Ranking antibody Fv mutants against a radical SAM protein

The target was a bacterial radical SAM protein.

Target sequence: MSLTYYVSKIQQSTGEHEVHDETCSVLPRPENRIELGKFSGCWPAVSAARKIYLTADGCKICSAGCHTR

Starting Fv, numbered sequentially along each chain: VH: EVQLVQSGAEVKKPGSSVKVSCKASGGTSNLYIISWVRQAPGQGLEWMGAILPFIDLKNYAQKFQGRVTITADESTSTAYMELSSLRSEDTAVYYCARDKDDTDNLYYWGQGTLVTVSS VL: NFMLTQPHSVSESPGKTVTISCTRSSGSISKSYVQWYQQRPGSAPTTVIYEDNKRPSGVPDRFSGSIDSSSNSASLTISGLKTEDEADYYCQSRELTTIRMVFGGGTKLTVL

Co-folded model of the target and the binder:
Amino acid sequence: MSLTYYVSKIQQSTGEHEVHDETCSVLPRPENRIELGKFSGCWPAVSAARKIYLTADGCKICSAGCHTR
Amino acid sequence: EVQLVQSGAEVKKPGSSVKVSCKASGGTSNLYIISWVRQAPGQGLEWMGAILPFIDLKNYAQKFQGRVTITADESTSTAYMELSSLRSEDTAVYYCARDKDDTDNLYYWGQGTLVTVSS
Amino acid sequence: NFMLTQPHSVSESPGKTVTISCTRSSGSISKSYVQWYQQRPGSAPTTVIYEDNKRPSGVPDRFSGSIDSSSNSASLTISGLKTEDEADYYCQSRELTTIRMVFGGGTKLTVL
């Protein structure tokens, strides 16, 4: 099963840009996110996001397995 | 290994546009960034902009904002750079460059395309 | 936005060692990888150092790269200089939050 993933354009106070799946309860508004595409898990989504934002990291809510901070 | 082959040299008149192509061969990832870099005679390397084709994400240097358009056609593994409203100071060699797989740096370079803008 | 500043030119004799500096104006140089390119006259640039200190296959080990966080700078060091090393050298890094790349102004190396 794959989900659409997004990376937030909003930088956290600690420097990260969070990666969310489409089901995330704290998914940013469309203008504040970049669609990464469909992935079977959060690690490939975080890898794609890090091409854009070197500090990209998983959202602790929807992508906790890829949250490293 | 990735090879980047660019389109041939062009001679253009002021006020016209040029579109340079960059065809990639080799490589296994669709997660790559293509940058366009120019070099006027006797000058250094000047980054113009880039595209991440996977999601059609583009970024342009402020100097070229409004005059440059960077696109990619994934089906042909070809990126394009179009520069409009050409002036004599746009005479330069235009390069495409691409990151190495699993890195975030420019690694592979095209052979360069000379664009001459003259009246 | 940041700038990378290089000396305009450096020269040294064959067999000697030269170091080319690349100083970052804002933000930490150690947060993004630094690349170095060699460009001989009439040729496209080629990568001689990537990811701060790694050499592509075929680049001699007399080319080395380093980072100095205290001066916020990167360095390309070429030992055992040969006349074939005479070229322009550029450093490059990128922004953390965009796909924007930044080049240094370039350094002309003359081997006398």
């Amino acid at each position: 099963m794959s989900l659409t993933y997004y990376v937030s354009k909003i930088q956290q106070s600690t420097g990260e840009h969070e990666v969310h799946d489409e089901t995330c309860s704290v998914l940013p508004r469309p203008e504040n996110r970049i669609e990464l595409g469909k992935f079977s898990g959060c690690w490939p989504a975080v890898s794609a996001a890090r091409k854009i934002y070197l500090t990209a990291d998983g959202c602790k809510i929807c992508s906790a397995g890829c949250h490293t901070r | 290994e990735v090879q980047l082959v660019q389109s041939g040299a062009e001679v253009k008149k002021p006020g016209s546009s040029v579109k340079v192509s960059c065809k990639a061969s080799g490589g296994t990832s669709n997660l790559y960034i293509i940058s366009w870099v120019r070099q006027a005679p006797g000058q250094g390397l000047e980054w113009m902009g880039a595209i991440l084709p996977f999601i059609d994400l583009k970024n342009y240097a402020q100097k070229f904002q409004g005059r440059v358009t960077i696109t990619a056609d994934e089906s042909t593994s070809t990126a394009y750079m179009e520069l409009s409203s050409l002036r004599s100071e746009d005479t330069a060699v235009y390069y495409c460059a691409r990151d190495k797989d699993d890195t975030d740096n420019l690694y592979y370079w095209g052979q360069g395309t000379l664009v001459t803008v003259s009246s | 936005n940041f700038m990378l500043t290089q000396p305009h030119s450096v020269s040294e004799s064959p067999g000697k060692t030269v170091t080319i500096s690349c100083t970052r104006s804002s933000g930490s140089i150690s947060k993004s990888y630094v690349q170095w390119y060699q460009q001989r006259p009439g040729s496209a640039p080629t990568t001689v150092i990537y990811e701060d200190n790694k050499r592509p296959s075929g680049v001699p080990d007399r080319f080395s790269g380093s980072i100095d966080s205290s001066s916020n700078s990167a360095s390309l060091t070429i030992s055992g200089l040969k006349t074939e090393d005479e070229a322009d050298y550029y450093c490059q890094s990128r922004e953390l939050t965009t796909i924007r790349m930044v080049f240094g102004g370039g350094t002309k190396l003359t081997v006398l």

All structures and binding effects described here came from computation, and none was measured.

The first mutant was VL L96W, in CDR-L3. In simulations of the complex, it was predicted to bind less favorably than the starting design, which remained the reference. Tryptophan is much bulkier than leucine, but neither version could be placed reliably on the target, so no contact explained the loss.

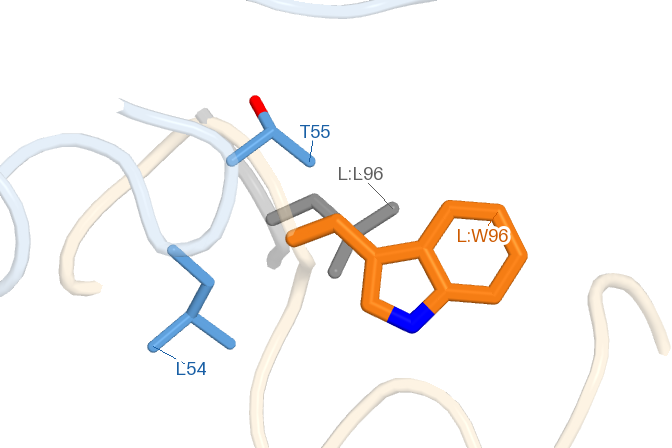
VL L96W with target L54 and T55, showing the old side chain in gray, the new one in orange and target residues in blue. The close-ups each come from a single predicted structure, whose polar contacts are dashed; the text counts only contacts that most of the models share.

VL L96G was expected to lower affinity. Glycine removed the side chain and may have loosened the loop, though the binding geometry was again uncertain. Leucine had outranked both a larger and a smaller residue, and it stayed.

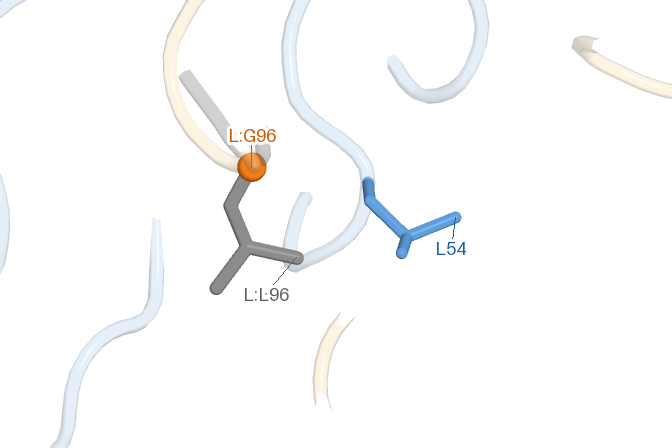
VL L96G with target L54.

Introduced into CDR-L3, VL T98E was predicted to be a large improvement for binding. With glutamate in place of threonine, the Fv took up a well-defined position on the target. The glutamate itself only grazed target I52, too little to explain so large a gain, so its effect may have been indirect. This mutant became the reference.

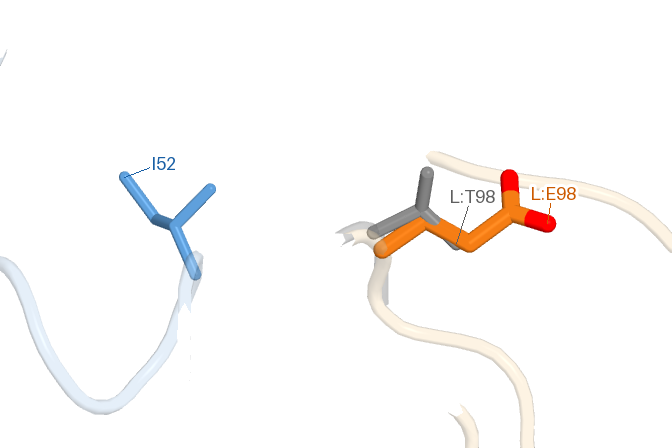
VL T98E with target I52.

In simulations, the VH D104S mutant was predicted to bind about as favorably as the reference. The CDR-H3 aspartate had rested against L54 in a target loop, whereas serine made no lasting contact. That packing apparently contributed little, and the mutation was not kept.

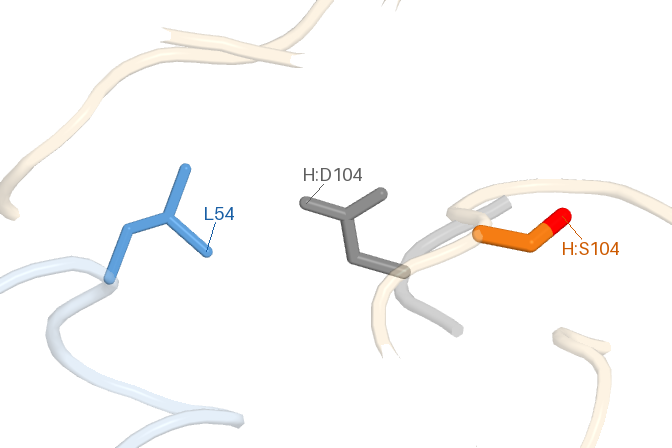
VH D104S with target L54.

In silico, VH D99E lowered predicted affinity sharply. The aspartate, in CDR-H3, had formed a salt bridge with K51 on the target helix. Glutamate kept the charge but added a methylene, and the complex no longer had a reliable arrangement. The site seemed to need the shorter reach of aspartate.

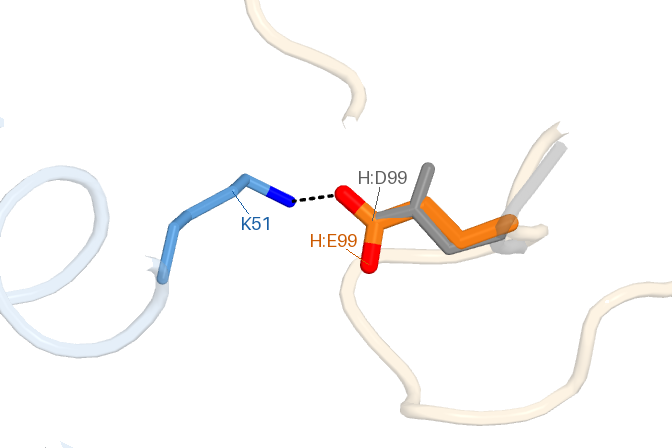
VH D99E with target K51.

At the same position, VH D99A was a predicted setback for binding. Alanine gave up the salt bridge to target K51 and held no other contact. It cost less than glutamate had, which suggested that a poorly fitting acid was more disruptive here than a missing one. Aspartate was retained.

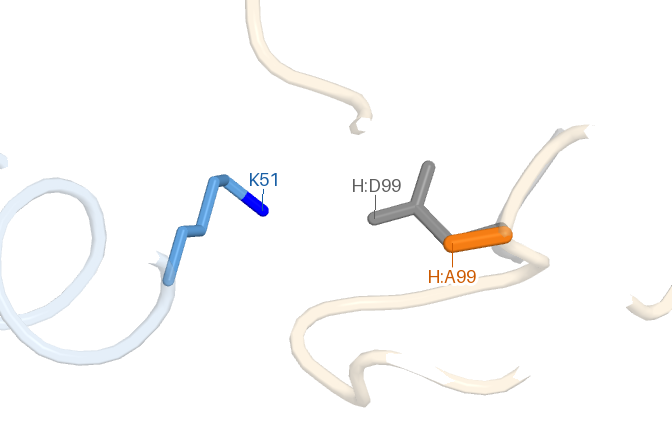
VH D99A with target K51.

The VH L31D mutant, in CDR-H1, was predicted to bind less favorably than the reference. Leucine had lain against A48 and K51 of the target helix, while aspartate only brushed target S47 and K51. No salt bridge formed despite the nearby lysine, so nonpolar packing appeared to matter more here than charge.

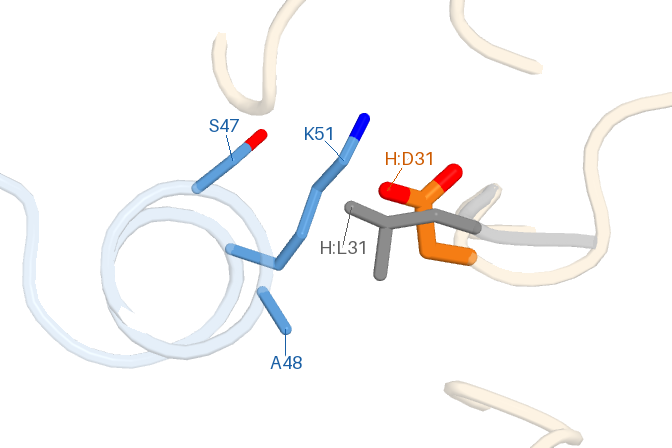
VH L31D with target S47, A48 and K51.

VH L31G was computed to reduce affinity. Glycine lost the packing against target A48 and kept only a marginal contact with target K51. Like the aspartate result, this pointed to a need for hydrophobic bulk against the helix. The reference was unchanged.

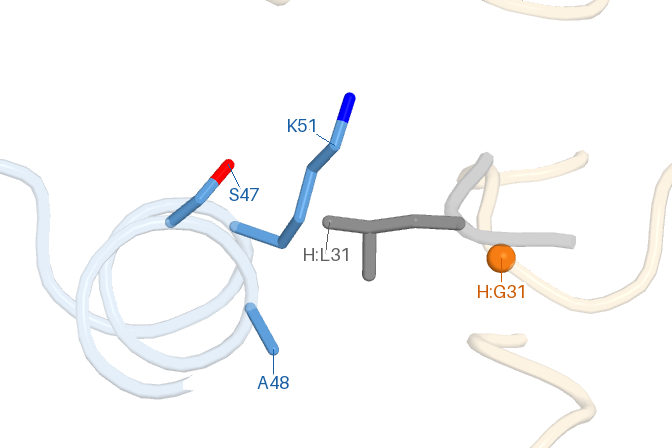
VH L31G with target S47, A48 and K51.

Placed in CDR-L1, VL S32M was a large setback for predicted binding. Serine had sat just within reach of target L54, and with methionine the Fv could not be positioned with any certainty. The longer side chain may have crowded this edge of the interface, but there were no dependable contacts to confirm it.

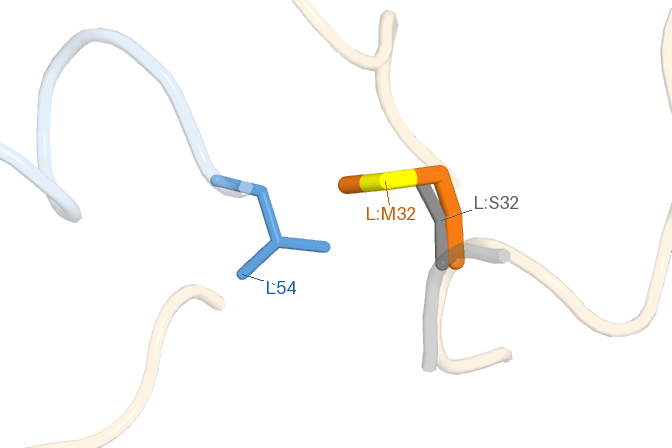
VL S32M with target L54.

In the modelled complex, the VH I55F mutant bound about as well as the reference. This CDR-H2 isoleucine had contacted L36 on a target strand, and phenylalanine reached target I52 as well. However, VH I33 lost its packing with target K51, and VH L52 lost its packing with target K51 and I52. The gain and losses plausibly cancelled, and isoleucine stayed.

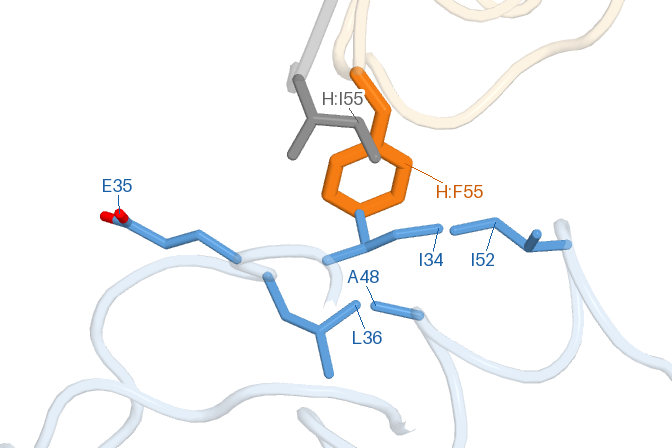
VH I55F with target I34, E35, L36, A48 and I52.

VH T103D, in CDR-H3, was expected to leave affinity essentially unaltered. Both threonine and aspartate hydrogen-bonded to target K51 through their own backbone, which probably explained why the side chain made little difference. The mutation was not carried forward.

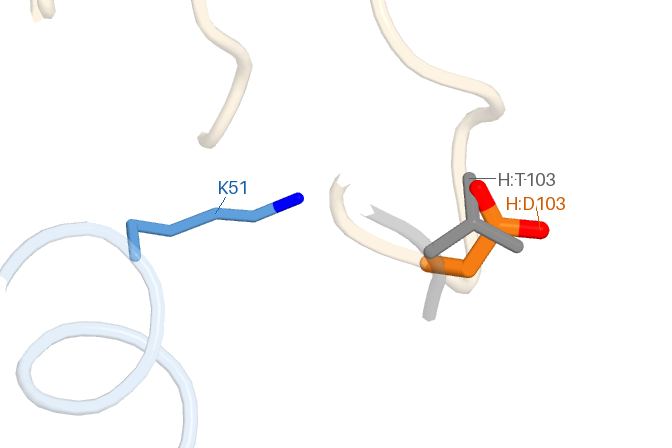
VH T103D with target K51.

Introduced into the reference, VH L31I was a predicted improvement for binding. Isoleucine preserved the packing against target A48 and K51 and added F39 on a target strand. The backbone of VH D101 also gained a hydrogen bond to target K51. Unlike aspartate and glycine, isoleucine kept the hydrophobic bulk, and its branching nearer the backbone seemed to fit this surface better. The new reference carried VH L31I and VL T98E.

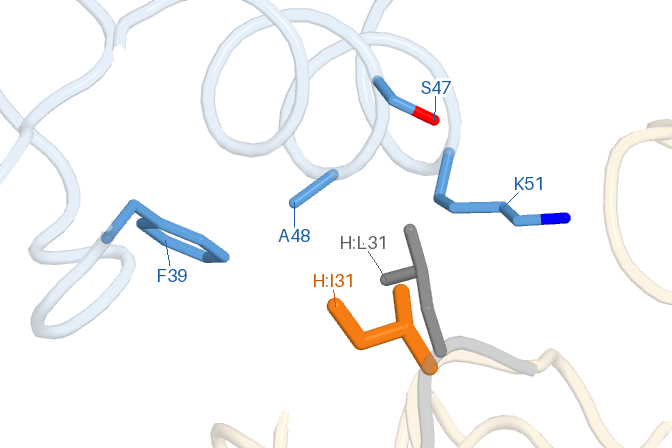
VH L31I with target F39, S47, A48 and K51.

In simulations, the VL R94W mutant was predicted to bind far less favorably than the reference. The CDR-L3 arginine had hydrogen-bonded to the backbone of target K51 and I52 and leaned on target L54. With tryptophan, no clear binding mode emerged. Arginine suits the exposed carbonyls at the end of a helix, and a rigid indole probably could not serve them in the same way.

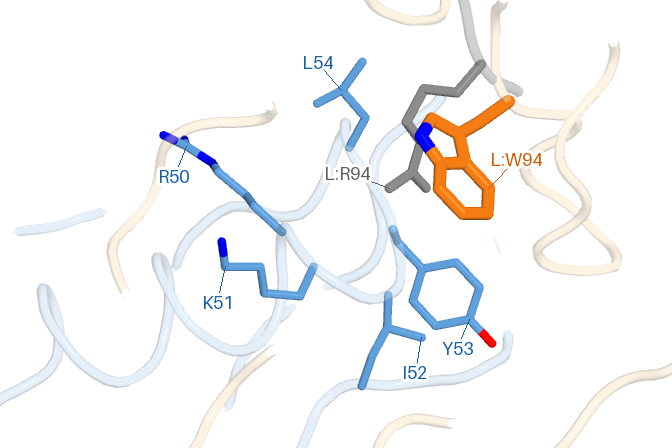
VL R94W with target R50, K51, I52, Y53 and L54.

In silico, VL Y33P raised predicted affinity. The CDR-L1 tyrosine had made no persistent contact, while proline lightly touched target L54, and VL T97 gained packing against target Y53. Removing the ring or stiffening the backbone may have let the neighboring CDR-L3 settle closer. The mutation joined VH L31I and VL T98E in the reference.

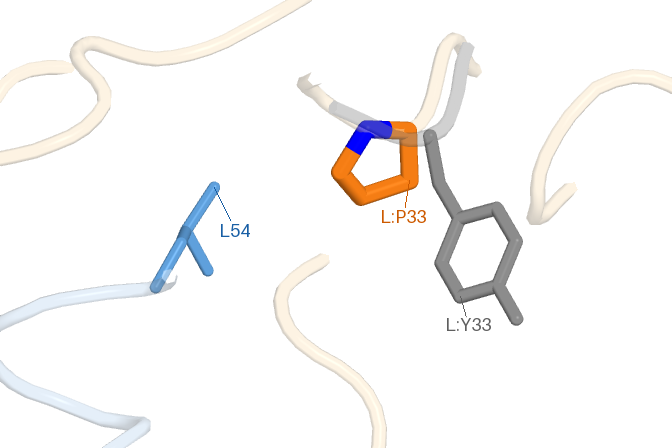
VL Y33P with target L54.

On this background, VL R94S was a large predicted setback. Serine lost the hydrogen bonds to the backbone of target K51 and I52 and only skimmed target L54. VL T97 also came away from target Y53, and VL I99 from target K51. With both a bulky and a small replacement faring poorly, the length and hydrogen-bond donors of arginine appeared to anchor CDR-L3.

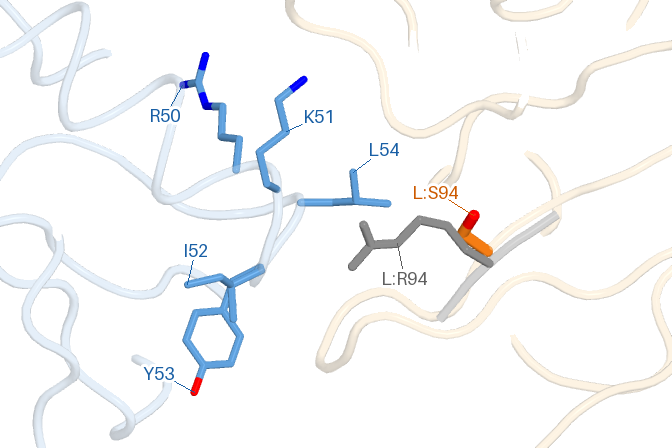
VL R94S with target R50, K51, I52, Y53 and L54.

The VH D104W mutant was computed to bind far less favorably than the reference, in which the aspartate now made only a glancing contact with target K51. Tryptophan hydrogen-bonded to the backbone of target R50 and pressed against target R50, K51 and L54, while VL I99 lost its packing with target K51. The contacts alone did not explain so large a drop. Since serine had been tolerated, the bulky ring may have disturbed the fit around that lysine.

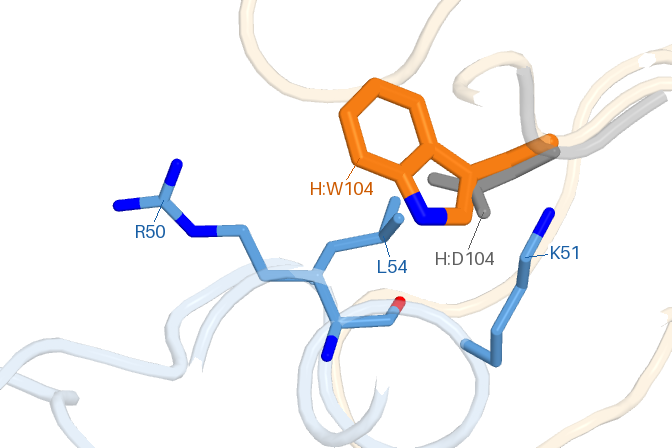
VH D104W with target R50, K51 and L54.

The best design overall carried VH L31I, VL Y33P and VL T98E, and it was predicted to bind far more favorably than the start, with a confidently modelled interface.

Final Fv: VH: EVQLVQSGAEVKKPGSSVKVSCKASGGTSNIYIISWVRQAPGQGLEWMGAILPFIDLKNYAQKFQGRVTITADESTSTAYMELSSLRSEDTAVYYCARDKDDTDNLYYWGQGTLVTVSS VL: NFMLTQPHSVSESPGKTVTISCTRSSGSISKSPVQWYQQRPGSAPTTVIYEDNKRPSGVPDRFSGSIDSSSNSASLTISGLKTEDEADYYCQSRELTEIRMVFGGGTKLTVL

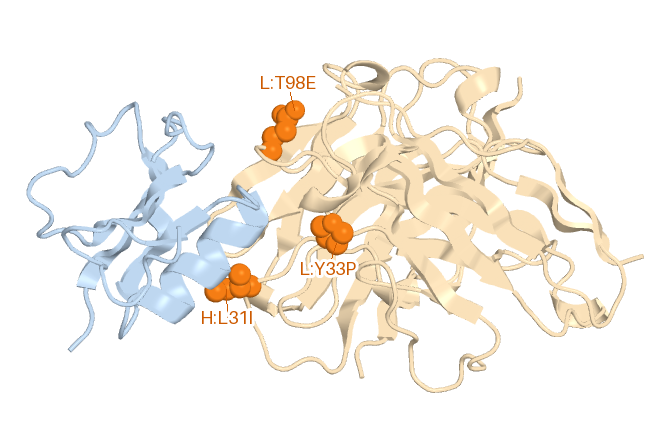
The whole final complex, with the target in pale blue, the binder in pale orange and the side chains that differ from the start as orange spheres.

The predictions favored a binder that surrounded target K51 and I52 at the end of the helix. That called for a short acid at VH D99 to pair with the lysine, arginine at VL R94 to bond to the target backbone, and a branched hydrophobic residue at VH 31, where isoleucine did best. VH I33, L52 and L57 and VL I99 added nonpolar packing around the helix, and VH D101 added a backbone hydrogen bond, although these positions were not varied. On the flanks, hydrophobic VH F54 and I55 covered target L36, while VL L96 and T97 held the target loop from Y53 to T55, with VL L96 bonded backbone to backbone with target L54. Glutamate at VL 98 and proline at VL 33 were favored despite little direct contact.

The predictions argued against lengthening or removing the acid at VH 99, replacing VL R94, stripping hydrophobic bulk from VH 31, exchanging VL L96 for tryptophan or glycine, and putting large side chains at VL 32 or VH 104. Additional contacts were not favored when they came at the expense of the packing around target K51.